# Tuning an antibody Fv against Kribbella phosphoenolpyruvate synthase

The starting design was an antibody Fv set against a largely helical patch of phosphoenolpyruvate synthase from Kribbella. All structures and binding effects reported here came from prediction, not measurement.

Target sequence, possibly a single domain of the enzyme: MNSEYVVRLDGIVDPGQVGVRAARLAELAREGVRVPRGFAVTAEAYGEFVRDARLAPEIALMVRRVRAGRDLVIAAAEIRSAFCEAPMPSTVVEEILEAYRELGGDGTEVAVRCSPVTSDDAVRDDVFLHLSTGAEVVAACRRCFAALYSAVALSNREAAGADQHRAVMPVTVQRMPQVGSYAIHAEGPALVGTVVPGG

Starting Fv: VH: QVQLKESGPGLVAPSQSLSITCTVSGFVSTRSSANWVRQPPEKGLEWLGMISSSGSTTYNSALKSRLSITKDNSKSQVFLKMNSLQTDDTARYYCAMNHSVVDLVYWGQGTLVTVSA VL: NIMMTQSPSSLAVSAGEKVTMSCKSSQSLFSEDDNVNNLAWYQQKPGQSPKLLIYWADERESGVPDRFTGSGSGTDFTLTINSVQTEDLAVYYCHQDYDGNTFGGGTKLEIK

Residues are numbered sequentially along each chain, not by an antibody convention.

In CDR-H1, heavy-chain Phe27 lay against target Glu85, Ala86 and Pro87. Heavy-chain Ser29 and Thr30 hydrogen-bonded to target Glu85, and heavy-chain Arg31 paired with target Glu78 and Glu85. In CDR-H3, heavy-chain His99 bonded to the target's Ala53 backbone, while heavy-chain Val101 and Val102 joined light-chain Tyr55 and Trp56 around target Pro57. Light-chain Asp34, Glu59 and Glu61 formed salt bridges with target Arg65, Arg64 and Arg54, respectively.

Each mutant was compared with the reference, the best design up to that point.

## 1. Heavy-chain S29A/Y106S, light-chain V36E

With these mutations, the Fv's predicted hold on the target loosened. Heavy-chain Ala29 had no hydroxyl to bond with target Glu85, and heavy-chain Ser106 lost the tyrosine's hydrogen bond to target Arg54. Light-chain Glu36 rested against target Arg64 without forming a salt bridge. Heavy-chain Arg31 also gave up target Glu85 and came near the like-charged target Arg65. Lost polar contacts plausibly explained the decline.

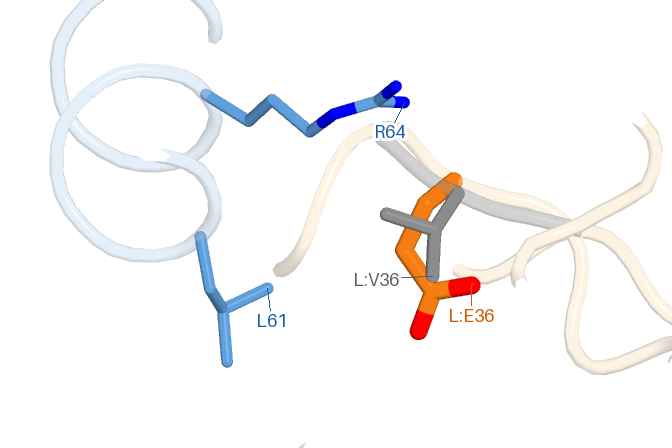
Light-chain V36E beside target Leu61 and Arg64, with the old side chain gray, the new one orange and target residues blue. These views use one predicted model apiece and draw its polar contacts as dashes; the text follows the consensus of the predictions, so the two can differ.

## 2. Heavy-chain F27L/S100N, light-chain D58Y

When these mutations were applied, modeled binding weakened sharply. The reference had heavy-chain Phe27 against target Pro87 and its neighbors, heavy-chain Ser100 bonded to target Glu58, and light-chain Asp58 just brushing target Arg64. The mutant could not be placed reliably, so its contacts offered no explanation.

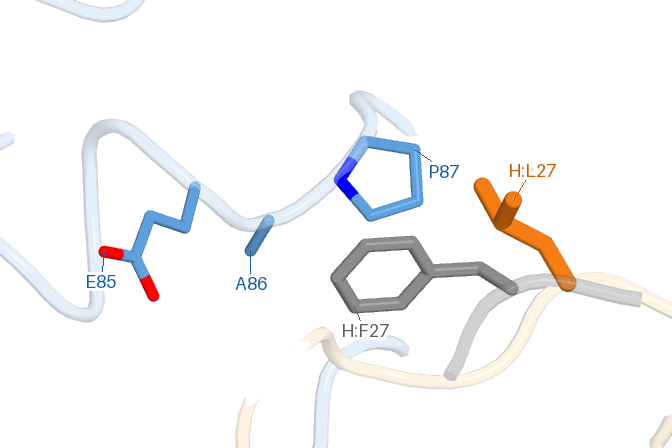
Heavy-chain F27L with target Glu85, Ala86 and Pro87.

## 3. Heavy-chain T30E/V101F, light-chain E59P

The modeled complex suggested that this mutant bound about as well as the reference. Heavy-chain Glu30 kept a backbone-mediated bond to target Glu85 but put two negative charges together. Heavy-chain Phe101 traded target Pro57 for Met62. Light-chain Pro59 lost the salt bridge to target Arg64, while light-chain Asp34 gained one with target Arg70. Gains and losses may have canceled, and the reference stayed.

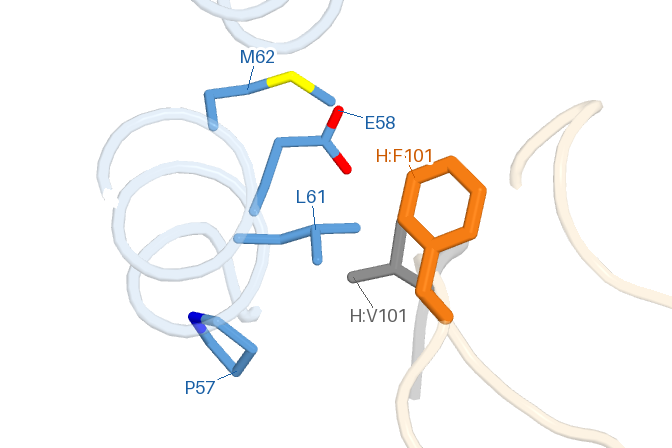
Heavy-chain V101F with target Pro57, Glu58, Leu61 and Met62.

## 4. Heavy-chain F27Y/V105A, light-chain V36D

The predicted outcome for engagement of the target was a loss. The mutations added a hydroxyl to the heavy-chain ring beside target Pro87, trimmed heavy-chain Val105 near target Arg54, and put an acid in place of the light-chain valine against target Arg64. No trustworthy pose emerged, leaving the cause open.

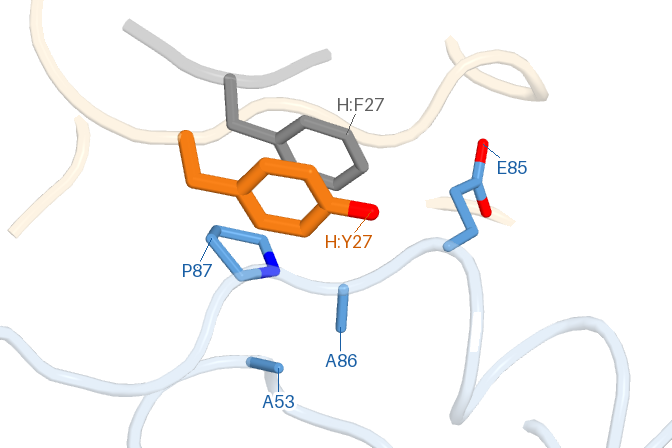
Heavy-chain F27Y with target Ala53, Glu85, Ala86 and Pro87.

## 5. Light-chain Y55W

By the model's reckoning, Y55W was a weaker binder than the reference. This framework position still touched target Pro57, but light-chain Trp56 no longer did, and heavy-chain Val101 lost its packing against target Glu58. The larger indole probably crowded its neighbors, so extra surface at one position came at a cost to others.

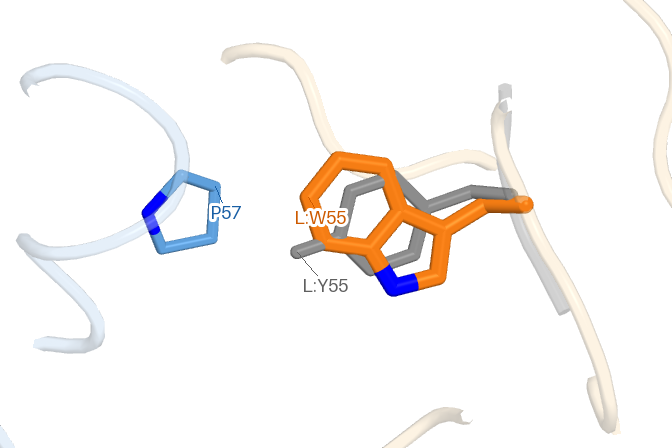
Light-chain Y55W beside target Pro57.

## 6. Light-chain E32L/D33E/V36L

With these CDR-L1 mutations, the predicted hold was essentially unchanged. Light-chain Leu32, like the glutamate before it, only grazed target Ala68, and light-chain Leu36 took over the valine's contact with target Arg64. The longer light-chain Glu33 reached target Arg70 for a new salt bridge. Exposed ion pairs often earn little because they compete with water, which may explain why the reference held its place.

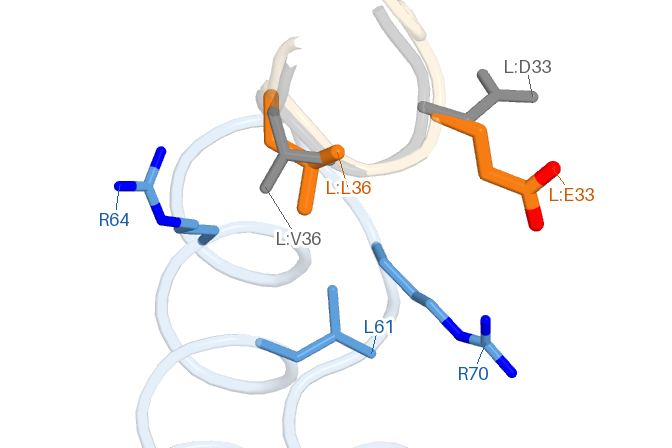
Light-chain D33E/V36L with target Leu61, Arg64 and Arg70.

## 7. Heavy-chain S29M

When S29M was applied, computed binding remained much the same. The serine's hydrogen bond to target Glu85 disappeared, and methionine found no lasting contact. Heavy-chain Phe27 also came away from target Glu85, Ala86 and Pro87. The contacts did not explain why these losses cost so little, and the mutation was not kept.

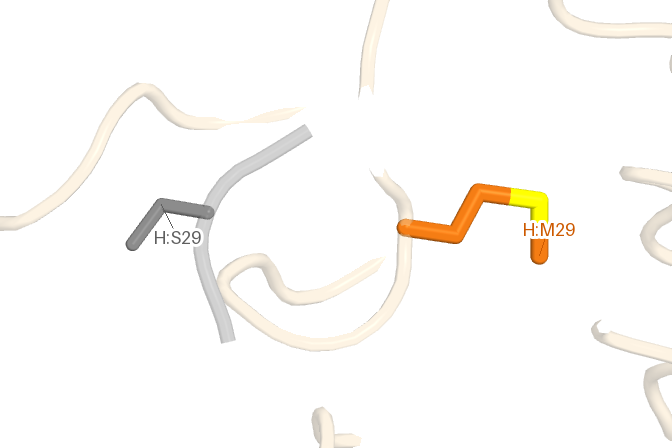
Heavy-chain S29M, with the old binder laid onto the new pose and no target residue close enough to draw.

## 8. Heavy-chain S29Y

The modeled complex suggested that S29Y tightened binding. Where serine had bonded only to target Glu85, tyrosine nestled against target Leu55, Ala82, Glu85 and Ala86 and hydrogen-bonded to the target's Ala53 backbone. Heavy-chain His99 and light-chain Asp33 gained backbone-mediated bonds to target Arg54 and Arg70, respectively, although heavy-chain Arg31 lost its bridge to target Glu85.

Since methionine had not helped, bulk alone was probably insufficient. A rigid ring with a polar tip seemed to suit this mostly nonpolar patch and its accessible backbone. This mutant became the reference.

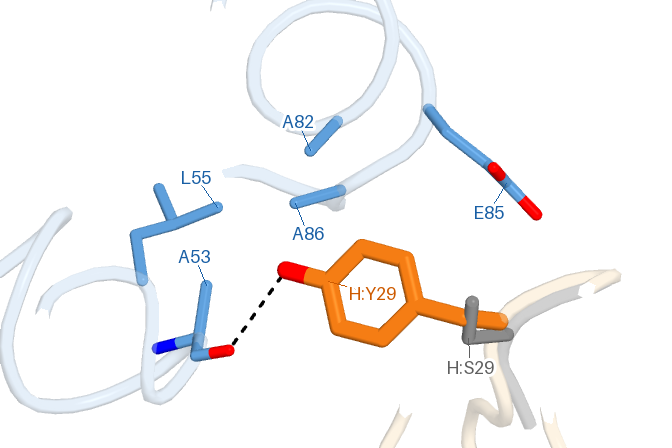
Heavy-chain S29Y with target Ala53, Leu55, Ala82, Glu85 and Ala86.

## 9. Heavy-chain Y29R/T30V, light-chain N35L

The computed result for target engagement was a decline. Heavy-chain Arg29 made salt bridges with target Glu58 and Glu85 but surrendered the Ala53 bond and most of the ring's packing. Heavy-chain Val30 still touched target Glu85 but no longer hydrogen-bonded to it. Light-chain Leu35 kept the backbone-mediated bond to target Arg64 while losing its packing there. The new charge pairs apparently could not offset the combined losses.

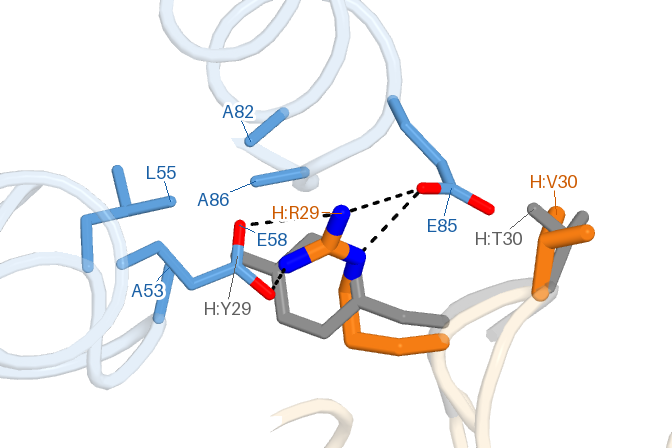
Heavy-chain Y29R/T30V with target Ala53, Leu55, Glu58, Ala82, Glu85 and Ala86.

## 10. Light-chain D34Y

By the model's estimate, D34Y bound more weakly than the reference. Tyrosine kept contact with target Leu61 and added Met62, but gave up the salt bridge to target Arg65. Across the interface, heavy-chain Phe27 slipped off target Glu85 and Ala86, and heavy-chain Tyr29 switched its backbone partner from target Ala53 to Ala82. The aspartate's charge pair may have helped keep the whole Fv in register.

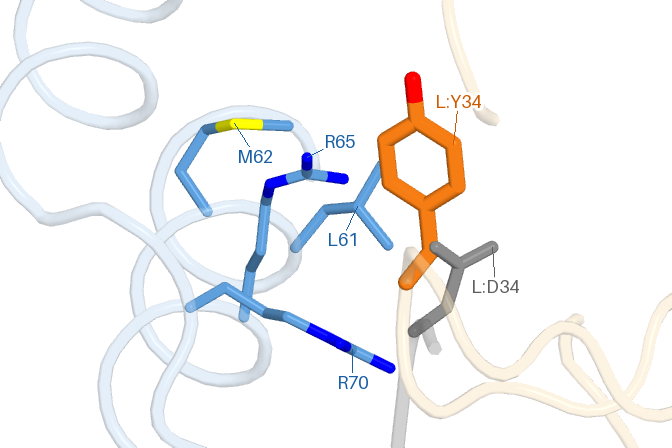
Light-chain D34Y with target Leu61, Met62, Arg65 and Arg70.

## 11. Light-chain E32I/W56I/E59W

With these mutations, the predicted hold loosened greatly. Light-chain Glu32 had been peripheral, but light-chain Trp56 had covered target Pro57, Ala60, Leu61 and Arg64, and light-chain Glu59 had paired with that arginine. Removing a broad ring and a charge partner together was a plausible cause, though the mutant's pose was too uncertain to tell.

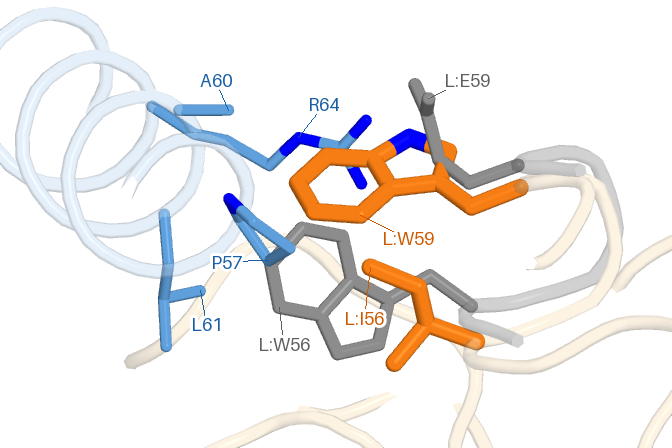
Light-chain W56I/E59W with target Pro57, Ala60, Leu61 and Arg64.

## 12. Heavy-chain F27S/H99D/V101K

When these mutations were applied, expected binding fell steeply, and no dependable pose was found. The changes removed the ring beside target Pro87, replaced the histidine bonded to the target's Ala53 and Arg54 backbone, and put a charge where valine had met target Pro57 and Leu61. Any of them could have contributed.

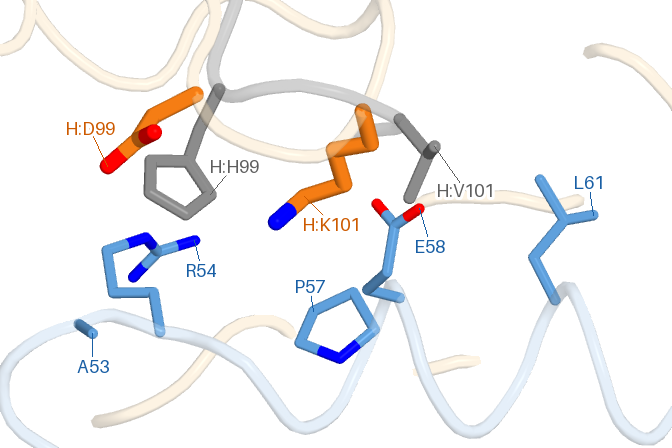
Heavy-chain H99D/V101K, with the mutant laid onto the earlier design's pose, beside target Ala53, Arg54, Pro57, Glu58 and Leu61.

## 13. Heavy-chain H99K

The modeled complex suggested that H99K greatly loosened binding. Lysine kept the hydrogen bond to the target's Ala53 backbone but lost the one to Arg54. Heavy-chain Phe27 and Tyr29 both withdrew from target Glu85, and the tyrosine also left target Ala82. Histidine's compact, usually neutral ring probably fitted this spot in a way that a flexible, charged side chain could not, and may have helped seat CDR-H1.

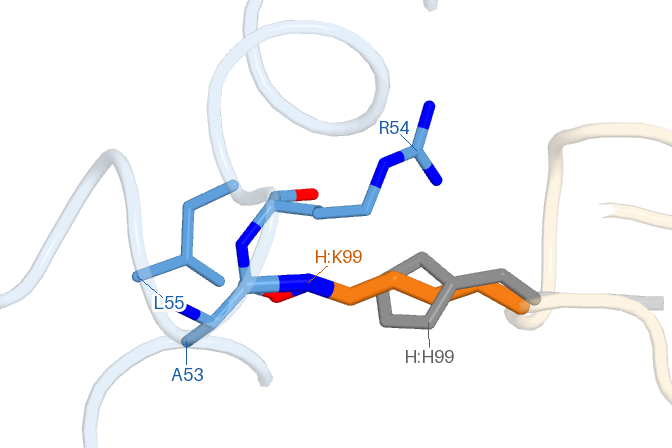
Heavy-chain H99K with target Ala53, Arg54 and Leu55.

## 14. Heavy-chain F27L/S100D, light-chain D34E

The predicted outcome for engagement was a large loss. Heavy-chain Leu27 touched only target Pro87, and heavy-chain Asp100 replaced a hydrogen bond to target Glu58 with a like-charge encounter. Light-chain Glu34 preserved the bridge to target Arg65 but left target Leu61. Heavy-chain Tyr29 and Thr30 also lost their backbone-mediated bonds. Repulsion and thinner packing were both likely contributors.

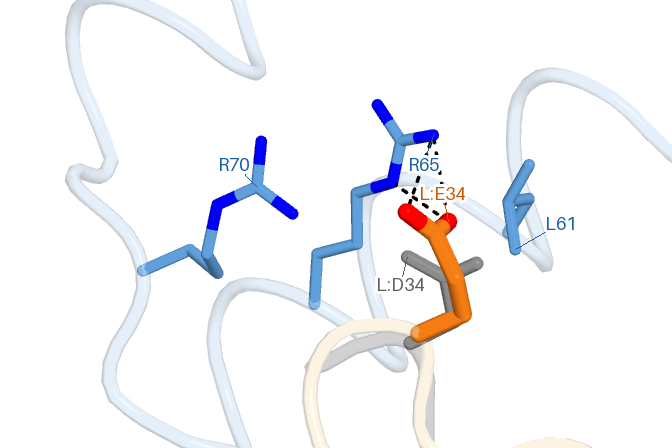
Light-chain D34E with target Leu61, Arg65 and Arg70.

## 15. Heavy-chain V101Y/L104M, light-chain S31N

By the model's reckoning, this mutant was about as good a binder as the reference, which was retained. Heavy-chain Tyr101 exchanged target Pro57 for Met62 while staying against target Glu58 and Leu61, just as phenylalanine had. The site thus seemed to accept a ring without clearly rewarding it. The other two positions had no persistent target contact before or after.

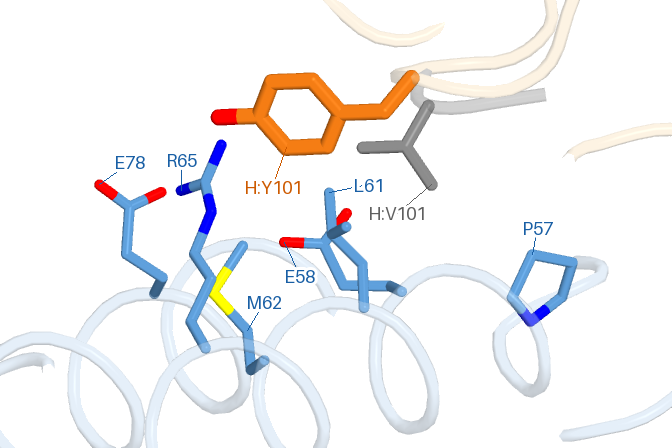
Heavy-chain V101Y with target Pro57, Glu58, Leu61, Met62, Arg65 and Glu78.

## 16. Heavy-chain S100R, light-chain D33Y/V36I

With these mutations, the predicted hold tightened. Serine had bonded only to target Glu58, whereas heavy-chain Arg100 formed salt bridges with target Glu58, Glu78 and Glu85 and lay against target Ala82. Heavy-chain Arg31 lost a bridge to target Glu58. Light-chain Tyr33 exchanged its backbone-mediated bond to target Arg70 for packing against target Arg65 and Arg70, and light-chain Ile36 added target Leu61 to its Arg64 contact.

A long cation within an acidic cluster made chemical sense, but the light-chain packing may have mattered too. All three mutations entered the new reference.

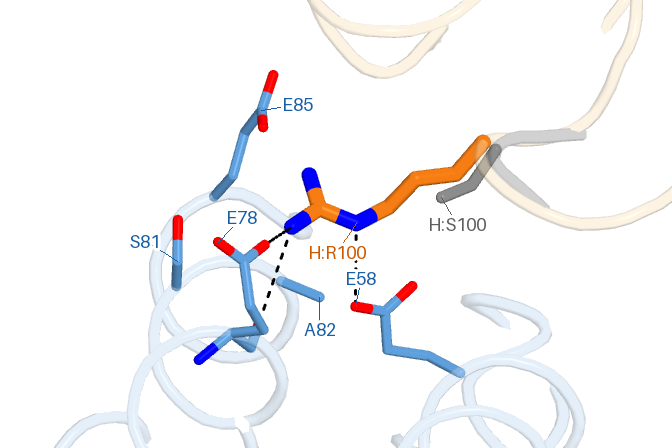
Heavy-chain S100R with target Glu58, Glu78, Ser81, Ala82 and Glu85.

## 17. Heavy-chain T30S/S54D, light-chain N35D

When these mutations were applied, modeled binding strengthened. Heavy-chain Ser30 kept threonine's hydrogen bonds to target Glu85 but shed its packing, and heavy-chain position 54 still had no stable target contact. Light-chain Asp35 retained the backbone-mediated bond to target Arg64 while losing packing against target Arg64 and Ala68. No new contact explained the gain, though added negative charge near the target's arginines may have helped. All three mutations were kept.

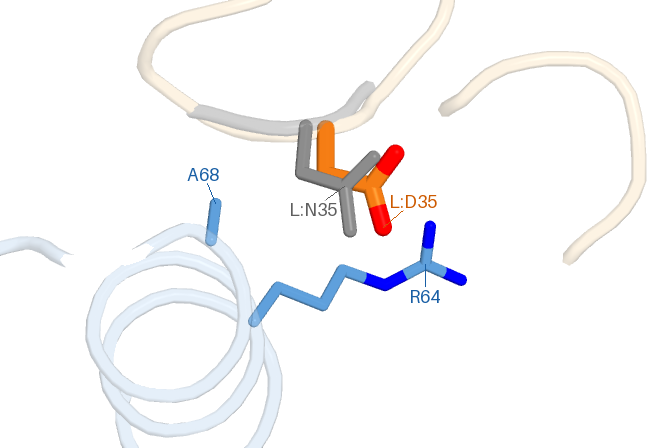
Light-chain N35D with target Arg64 and Ala68.

## The resulting design

The best design combined heavy-chain S29Y/T30S/S54D/S100R with light-chain D33Y/N35D/V36I. It was predicted to bind far better than the starting Fv, and its interface was modeled with confidence.

Final Fv: VH: QVQLKESGPGLVAPSQSLSITCTVSGFVYSRSSANWVRQPPEKGLEWLGMISSDGSTTYNSALKSRLSITKDNSKSQVFLKMNSLQTDDTARYYCAMNHRVVDLVYWGQGTLVTVSA VL: NIMMTQSPSSLAVSAGEKVTMSCKSSQSLFSEYDDINNLAWYQQKPGQSPKLLIYWADERESGVPDRFTGSGSGTDFTLTINSVQTEDLAVYYCHQDYDGNTFGGGTKLEIK

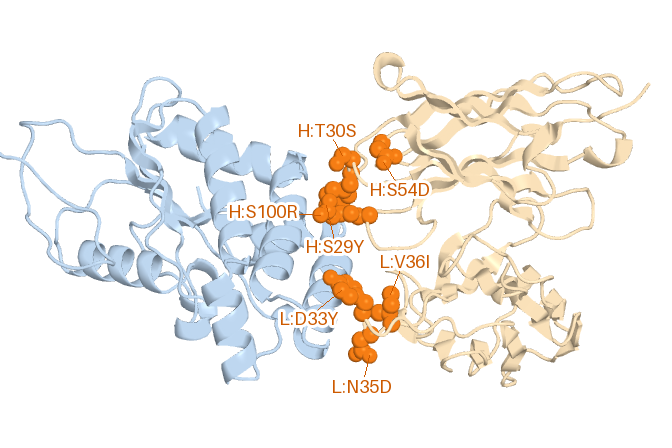
The whole final complex, with the target pale blue, the Fv pale orange and side chains that differ from the start as orange spheres.

## What this target wants from a binder

On the target's acidic side, the predictions favored heavy-chain Tyr29, whose ring covered target Ala82 and Ala86 while it bonded to the Ala53 backbone. They also favored keeping heavy-chain His99 against the target's Ala53 and Arg54 backbone. Single mutations supported both choices. Evidence from combined mutations pointed to heavy-chain Phe27 by target Pro87, a small hydroxyl residue at heavy-chain position 30, and heavy-chain Arg100 among target Glu58, Glu78 and Glu85.

In the center, the favored designs covered target Pro57 and Leu61 with uncharged side chains, notably heavy-chain Val101 and Val102 and light-chain Trp56. On the basic side, they set light-chain Asp34, Glu59 and Glu61 against the target's arginines, with light-chain Tyr33 and Ile36 adding packing.

The predictions argued against lysine at heavy-chain position 99, tryptophan at light-chain position 55, and trading light-chain Asp34 for a ring. Less directly, they discouraged replacing heavy-chain Phe27 or light-chain Trp56, or placing an acid at heavy-chain position 100. New salt bridges did not guarantee a predicted gain, so the favored approach was to match charges while preserving the surrounding packing and backbone hydrogen bonds.